Side-chain changes in a minibinder directed at a Nocardioides PKD domain-containing protein

The target was a PKD domain-containing protein from Nocardioides sp., or possibly one domain of it: MLSAGLVATAMRRLEWRVPQLTVQPPGGATLVNLPTIVFAGGAQTQTLTTTLLTQAVTIEARPVSYAWDFGDGARLVTAKPGRPYPDLDVAHRYPRPGRFQVALATSFVGRFRAGDGPWRPIPGQLVLASTPQPLRVVEARPQLRGE

The starting minibinder had 63 residues: MTELEFYMQYLEDTMKKFPSEEEFRKNVESESNDPNGYINALRILYLIKKGEIPGGYEFVFTE

Co-folded model of the target and the binder:
């Protein structure tokens, strides 16, 4: 008997694509008080097929929330994956220089179907965490060469 | 886009939004605990990009 609980366990073991954290400016550095932009790439609904109890089971994972950790104590949860510059949809201004780790955890809700059967919800959520990205926050000062 | 291209594009867009030097300075001062350093860096990059002052500046980055 194919239960929603069995499918929930199986869903956690599948190799889902982890939404990618992107930070702007690129290259691992930003400026104090500049809006540092974050967004999730690859944050689309995903579908995988597996075999459970001799049945072909299609599992759909749909992203529903994005947890951002800016590494300086600031955290934010959004329903949207953010957008690249010039849209300041999800952004953080670091008030002090330092070295921080920026991280994204994306939460998904699931549904499944066996063969051509009806879609059924999967209880719980799947959370996929990006690899934290180091970010150096610096001050920029212009100087004439040779001074 | 590169890191420097991001800084220059952000500066350019901010100068369009606050086209007078007074409005630009007030906006940056309201958003920064070190407004003189921040304003000077952004303004000088903008003037160099526009060709209004000669190059010969380099940036010193501090953590």
């Amino acid at each position: 008997m194919l239960s929603a609980g069995l499918v929930a366990t199986a869903m956690r073991r599948l190799e889902w694509r982890v939404p990618q954290l992107t930070v702007q400016p690129p290259g691992g550095a930003t400026l104090v008080n500049l809006p540092t932009i974050v967004f999730a790439g690859g944050a689309q609904t995903q579908t995988l097929t597996t075999t459970l109890l001799t049945q072909a089971v299609t599992i759909e994972a749909r992203p529903v929330s994005y947890a951002w950790d800016f590494g300086d104590g600031a955290r934010l949860v959004t329903a949207k994956p953010g957008r690249p510059y010039p849209d300041l949809d999800v952004a953080h201004r670091y008030p002090r220089p330092g070295r921080f780790q920026v991280a994204l955890a994306t939460s998904f809700v699931g549904r499944f179907r066996a063969g051509d059967g009806p879609w059924r919800p999967i209880p719980g959520q799947l959370v996929l965490a990006s690899t934290p990205q180091p970010l150096r926050v610096v001050e920029a000062r212009p100087q004439l060469r040779g001074e | 886009m590169t890191e420097l291209e991001f800084y220059m594009q952000y500066l350019e867009d901010t100068m369009k939004k606050f086209p007078s030097e007074e409005e630009f300075r007030k906006n940056v001062e309201s958003e920064s605990n070190d407004p003189n350093g921040y304003i000077n860096a952004l303004r000088i990059l903008y003037l160099i990009k526009k060709g209004e002052i000669p190059g010969g500046y380099e940036f010193v980055f501090t953590e």

The site had two main parts. The binder's first helix lay across target Pro25, Leu31, Leu34, Pro35 and Tyr85, while its C-terminal segment paired, backbone to backbone, with target Glu139 to Arg145. Nothing here was measured; structures and effects alike were predicted. Each variant was made from, and compared with, the best design so far, termed the template.

The change p.Asn40Ile probably made no difference to predicted binding. Both side chains rested on target Pro142 from a binder loop, and binder Ser32 lost its hydrogen bond to target Asn33. The starting design remained the template.

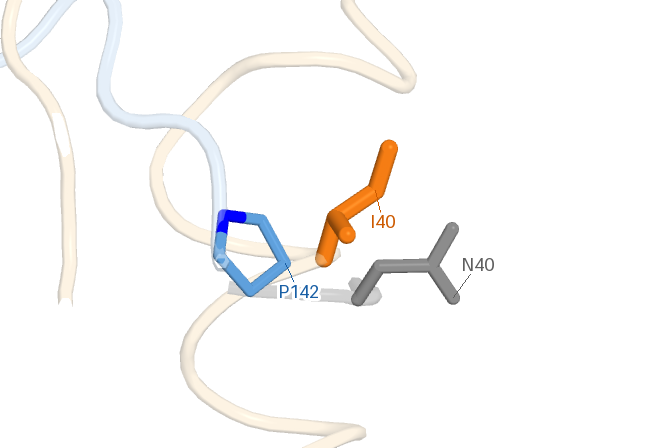
The p.Asn40Ile change beside target Pro142, with the old side chain gray, the new one orange and the target blue. These views use one predicted model apiece and draw its polar contacts as dashes; the discussion ignores those that don't recur across predictions.

With p.Glu3Met, predicted affinity improved greatly. In the first helix, glutamate had touched only target Pro25, whereas methionine also reached Ala29, Thr30, Leu31 and Val138. A flexible nonpolar chain presumably suited this largely hydrophobic patch better than a carboxylate. Binder Tyr7 also gained hydrogen bonds to target Thr30 and the Pro35 backbone. This variant became the template.

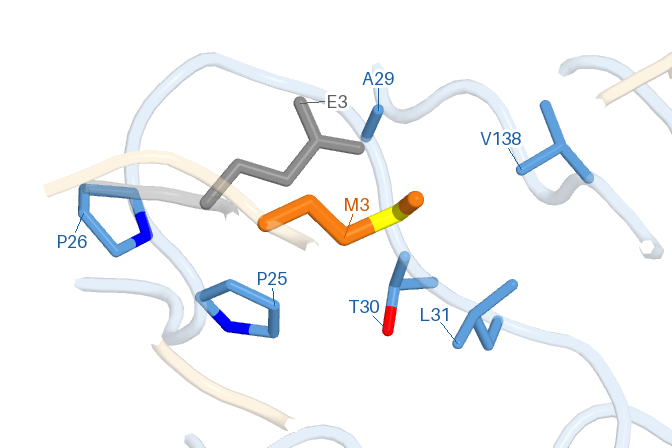
The p.Glu3Met change among target Pro25, Ala29, Thr30, Leu31 and Val138.

The computed effect of p.Glu63Asp was neutral, and it was not retained. The shorter terminal acid preserved the salt bridges to target Arg99 and Arg136 and added contact with Gly98, suggesting that charge mattered more than reach.

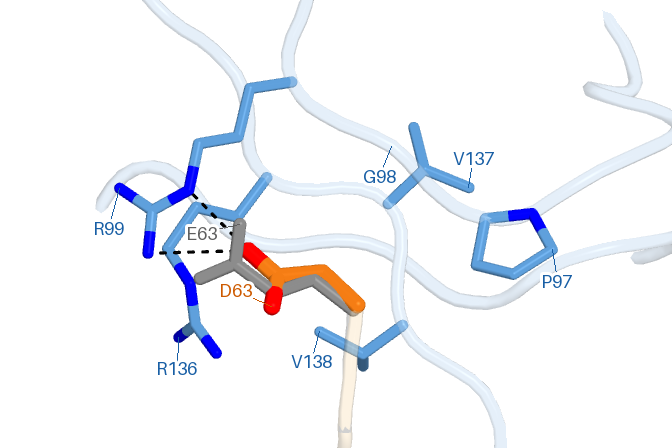
The p.Glu63Asp change near target Gly98, Arg99 and Arg136.

Variant p.Phe59Tyr behaved in the model as the template's equal and did not replace it. Either ring on the binder strand lay against target Ala140, Arg141 and Pro142, with no evident partner for the hydroxyl.

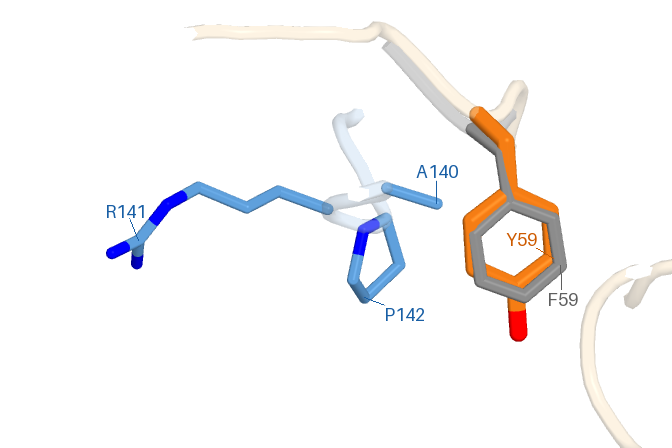
The p.Phe59Tyr change against target Ala140, Arg141 and Pro142.

The predicted grip of p.Leu45Phe + p.Tyr57Leu + p.Thr62His was far looser, and the set was rejected. In the third helix, Phe45 lost leucine's contact with target Leu34. On the strand, Tyr57 had covered target Pro142, Gln143 and Leu144 and made a backbone hydrogen bond to Arg145, but leucine reached only Pro142. Binder His62 kept its backbone pairing with target Glu139 and met Arg141. Lost packing plausibly explained the decline, although no change was isolated.

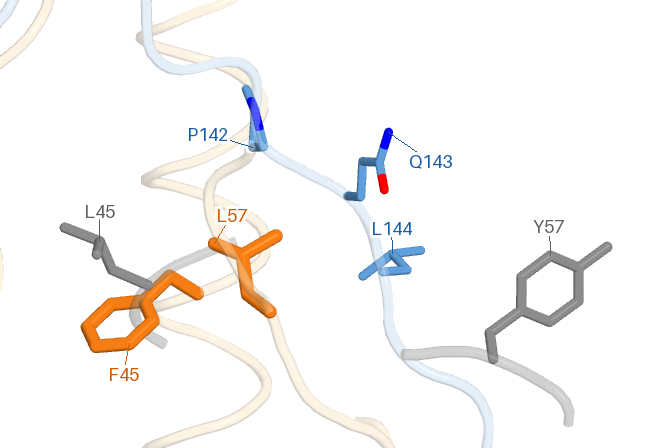
The p.Tyr57Leu and p.Leu45Phe changes with target Pro142, Gln143 and Leu144, the old binder superposed on the new pose.

The change p.Pro19Asp was a probable improvement in modelled binding and entered the template. Neither loop residue made lasting contact with the target, and binder Glu31 lost its salt bridge to target Arg93, so the contacts did not explain the gain.

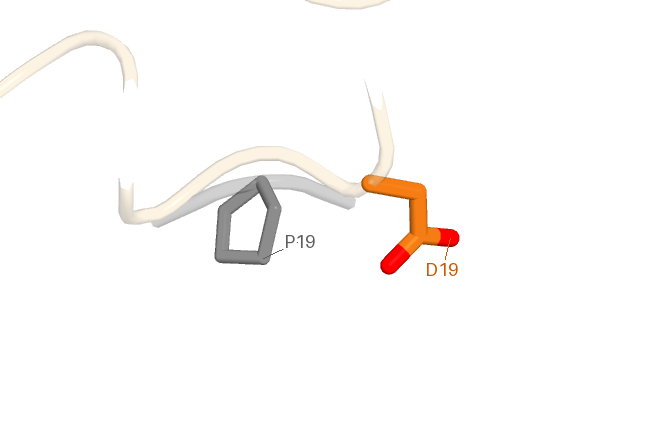
The p.Pro19Asp change, with no target residue near enough to draw.

When p.Phe59Tyr was made on this new template, predicted affinity held steady. The ring again lay along target Ala140 to Pro142, as phenylalanine had, and the change was set aside.

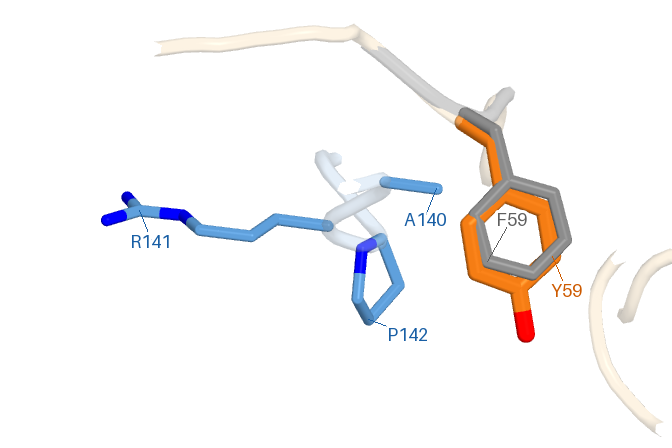
The p.Phe59Tyr change alongside target Ala140, Arg141 and Pro142.

The computed effect of p.Tyr7Arg + p.Leu42Met + p.Glu63Ile was highly unfavorable, and the template stood. The variant could not be placed reliably, so only the former contacts offered clues. Arginine put a charge where Tyr7 had met nonpolar target Pro25, Leu31 and Leu34, and isoleucine could not form the terminal salt bridges. Binder Leu42 had only grazed target Leu34. Their separate contributions remained unknown.

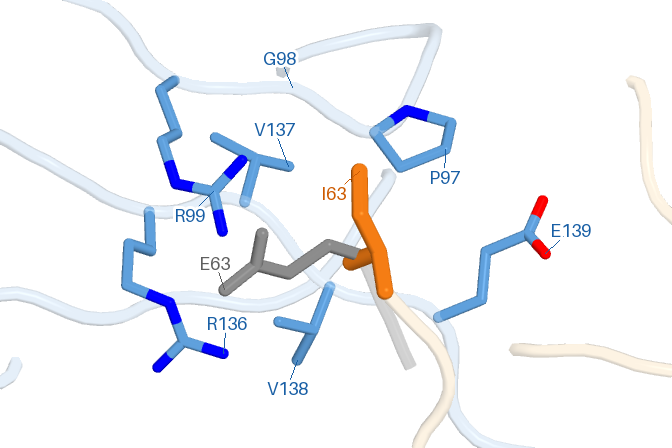
The p.Glu63Ile change with target Arg99, Arg136 and their neighbors.

Variant p.Gly55Asp was modelled as an equivalent binder and was not kept. Neither glycine nor aspartate at this loop position engaged the target consistently.

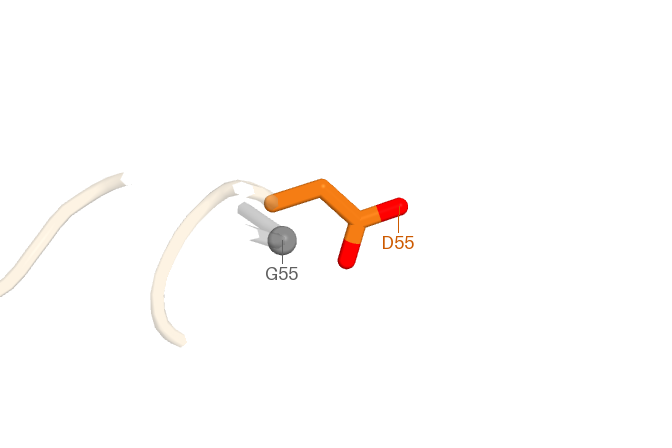
The p.Gly55Asp change, too distant for any target residue to be drawn.

For p.Tyr10His + p.Asn36Ile + p.Tyr57Phe, the expected grip was much weaker, and the variant was discarded. His10 retained tyrosine's contacts with target Pro35 and Tyr85, but binder loop residue 36 lost its backbone hydrogen bond to target Asn33. Unlike tyrosine, Phe57 merely brushed target Pro142 and Gln143. This again suggested a role for binder Tyr57, without isolating it.

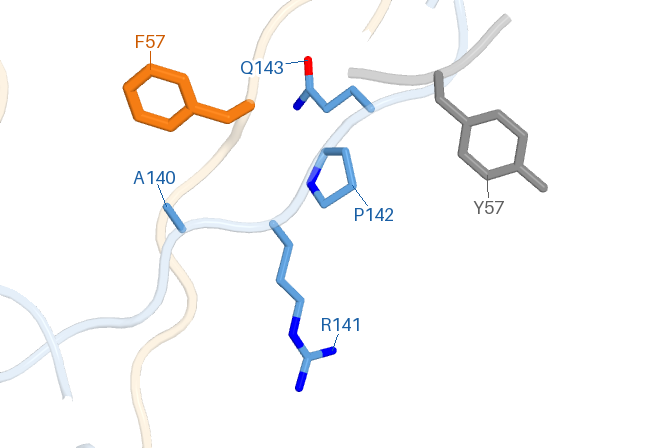
The p.Tyr57Phe change near target Pro142 and Gln143, the old binder superposed on the new pose.

The combination p.Ala41Pro + p.Phe59Tyr + p.Glu63Asp gave a probable gain in predicted binding and became the template. In the third helix, alanine had touched target Leu34 alone, whereas proline also met Leu31 and Val32. Binder Tyr59 kept only target Pro142, and the terminal aspartate preserved the salt bridges. Binder Asp34 and Asn36 gained hydrogen bonds to target Asn33 and the Pro95 backbone, respectively. Proline's broader hydrophobic contact was a plausible contributor, since the other changes had been neutral singly, but it was never tested alone.

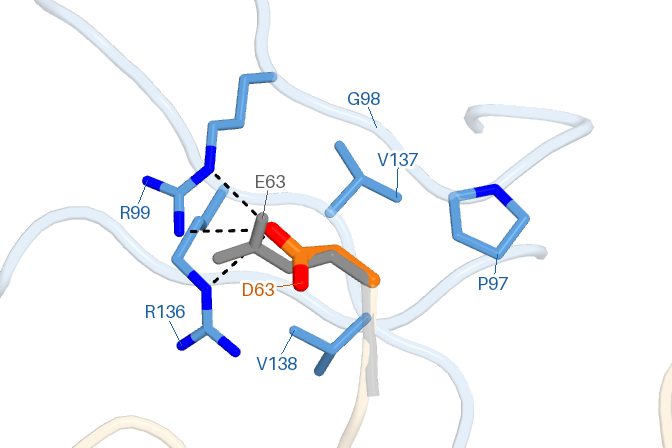
The p.Glu63Asp change beside target Arg99 and Arg136.

With p.Ile39Asn, predicted affinity declined, so isoleucine stayed. It had leaned on target Arg141, whereas asparagine only skimmed target Asn33, and the hydrogen bonds just gained by binder Asp34 and Asn36 disappeared. A nonpolar side chain may have helped to seat this loop.

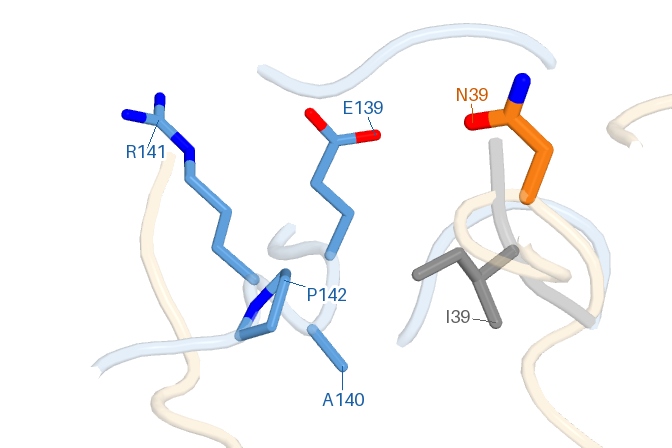
The p.Ile39Asn change near target Glu139 to Pro142.

The change p.Tyr7Gln was strongly unfavorable for computed binding and was rejected. Tyrosine had covered target Pro25, Thr30, Leu31 and Leu34 while hydrogen bonding to Thr30 and the Pro35 backbone; glutamine retained only the Leu31 contact. Binder Met3 also withdrew from target Leu31 and Val138, suggesting that the ring helped position its helical neighbor.

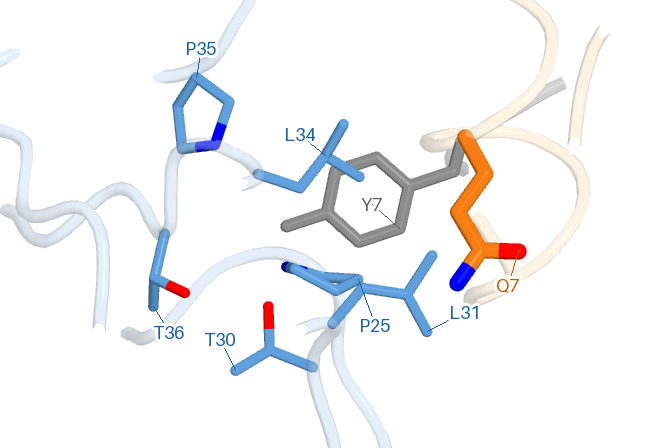
The p.Tyr7Gln change among target Pro25, Thr30, Leu31, Leu34 and Pro35.

Variant p.Tyr7Phe + p.Tyr10Ala + p.Val60Thr behaved in the prediction as a severely compromised binder and was dropped. Phe7 preserved the ring's packing but, lacking a hydroxyl, lost the hydrogen bonds. Ala10 left target Pro35 and scarcely reached Tyr85, and binder Met3 lost much of its packing. Binder Thr60 maintained strand pairing and added a hydrogen bond to target Gln143. The helix changes therefore seemed the likelier cause, though their effects could not be separated.

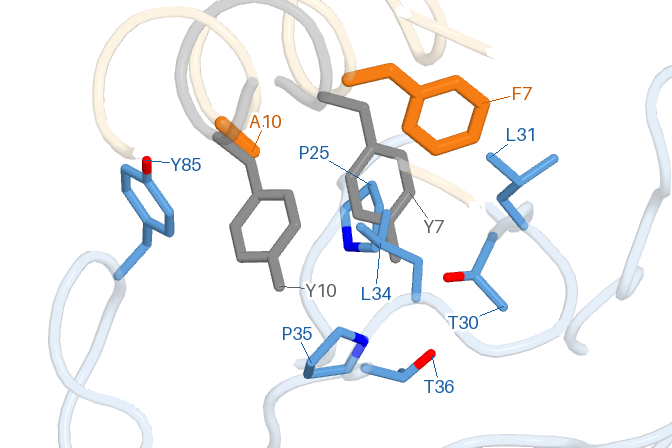
The p.Tyr7Phe and p.Tyr10Ala changes with target Thr30, Leu34, Pro35 and Tyr85.

The modelled grip of p.Phe6Asn + p.Tyr7Met + p.Gly56His was far looser, leaving the template unchanged. No dependable binding arrangement emerged. Binder Phe6 had contacted target Gln24, Pro25, Ile37 and Tyr85, so removing its ring together with that of binder Tyr7 may have unseated the helix. Histidine might also have disturbed glycine's backbone pairing with target Arg145.

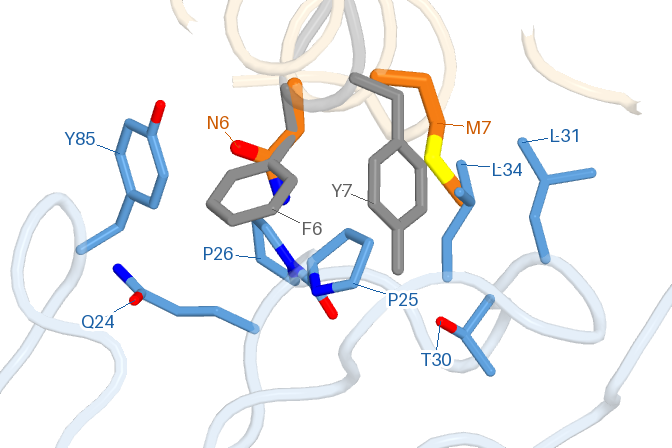
The p.Tyr7Met and p.Phe6Asn changes near target Gln24, Pro25, Leu31 and Tyr85, the variant superposed on the earlier pose.

The set p.Met3Leu + p.Tyr59Arg + p.Phe61Trp probably impaired predicted binding and was not adopted. Branched Leu3 kept most of methionine's contacts but missed target Val138. Arg59 lay on target Gln143 instead of Pro142, while Trp61 met target Leu31, Val138 and Ala140 as phenylalanine had. Binder Pro41 and Leu45 both lost target Leu31, hinting at a poorer hydrophobic fit that could not be assigned to one change.

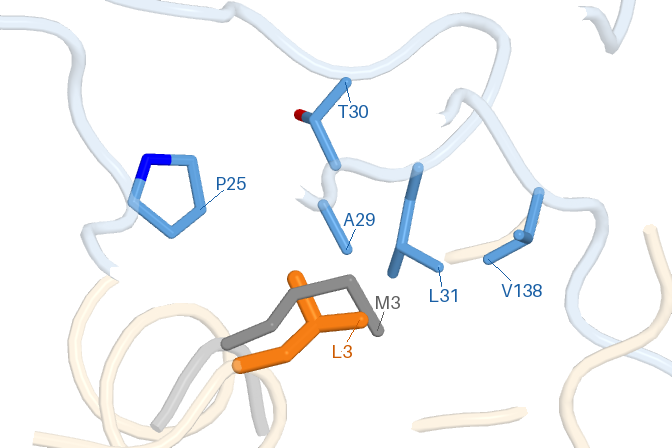
The p.Met3Leu change among target Pro25, Ala29, Thr30, Leu31 and Val138.

With p.Tyr38Phe, expected affinity held steady, and the template was retained. Both loop rings contacted target Val32, Arg96, Pro97 and Glu139, so this hydroxyl appeared dispensable.

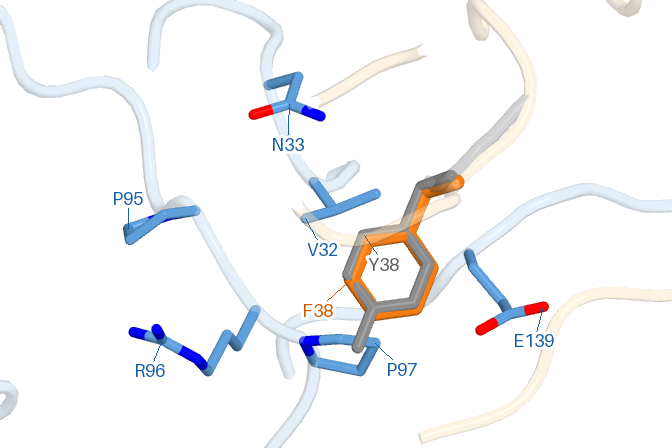
The p.Tyr38Phe change beside target Val32, Arg96, Pro97 and Glu139.

The best design overall carried p.Glu3Met + p.Pro19Asp + p.Ala41Pro + p.Phe59Tyr + p.Glu63Asp. It had a confidently modelled interface and was predicted to bind far better than the start: MTMLEFYMQYLEDTMKKFDSEEEFRKNVESESNDPNGYINPLRILYLIKKGEIPGGYEYVFTD

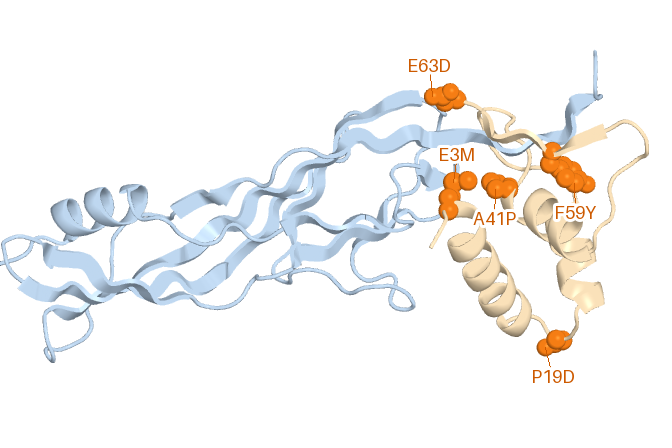
The final complex, with the target pale blue, the binder pale orange and side chains differing from the start as orange spheres.

The predictions favored a first helix that covered the hydrophobic surface around target Pro25 and Leu31. The clearest evidence supported a long nonpolar methionine at binder position 3 and tyrosine, offering both a ring and hydrogen bonds, at position 7. Combined changes gave less direct support to aromatic residues at positions 6 and 10, beside target Tyr85, and to proline at 41. In the intervening binder loop, isoleucine was preferred to asparagine at 39, and either ring served at 38. Aspartate was favored at 19 for no evident interfacial reason.

Along target Glu139 to Arg145, the favored designs maintained backbone pairing, with binder Tyr57, aromatic residues at 59 and 61, and an acid of either length at 63 facing target Arg99 and Arg136. The predictions argued against glutamate at binder position 3 and glutamine at 7 and, more tentatively, against removing the helix's other rings, replacing Tyr57 or giving up the terminal acidic side chain.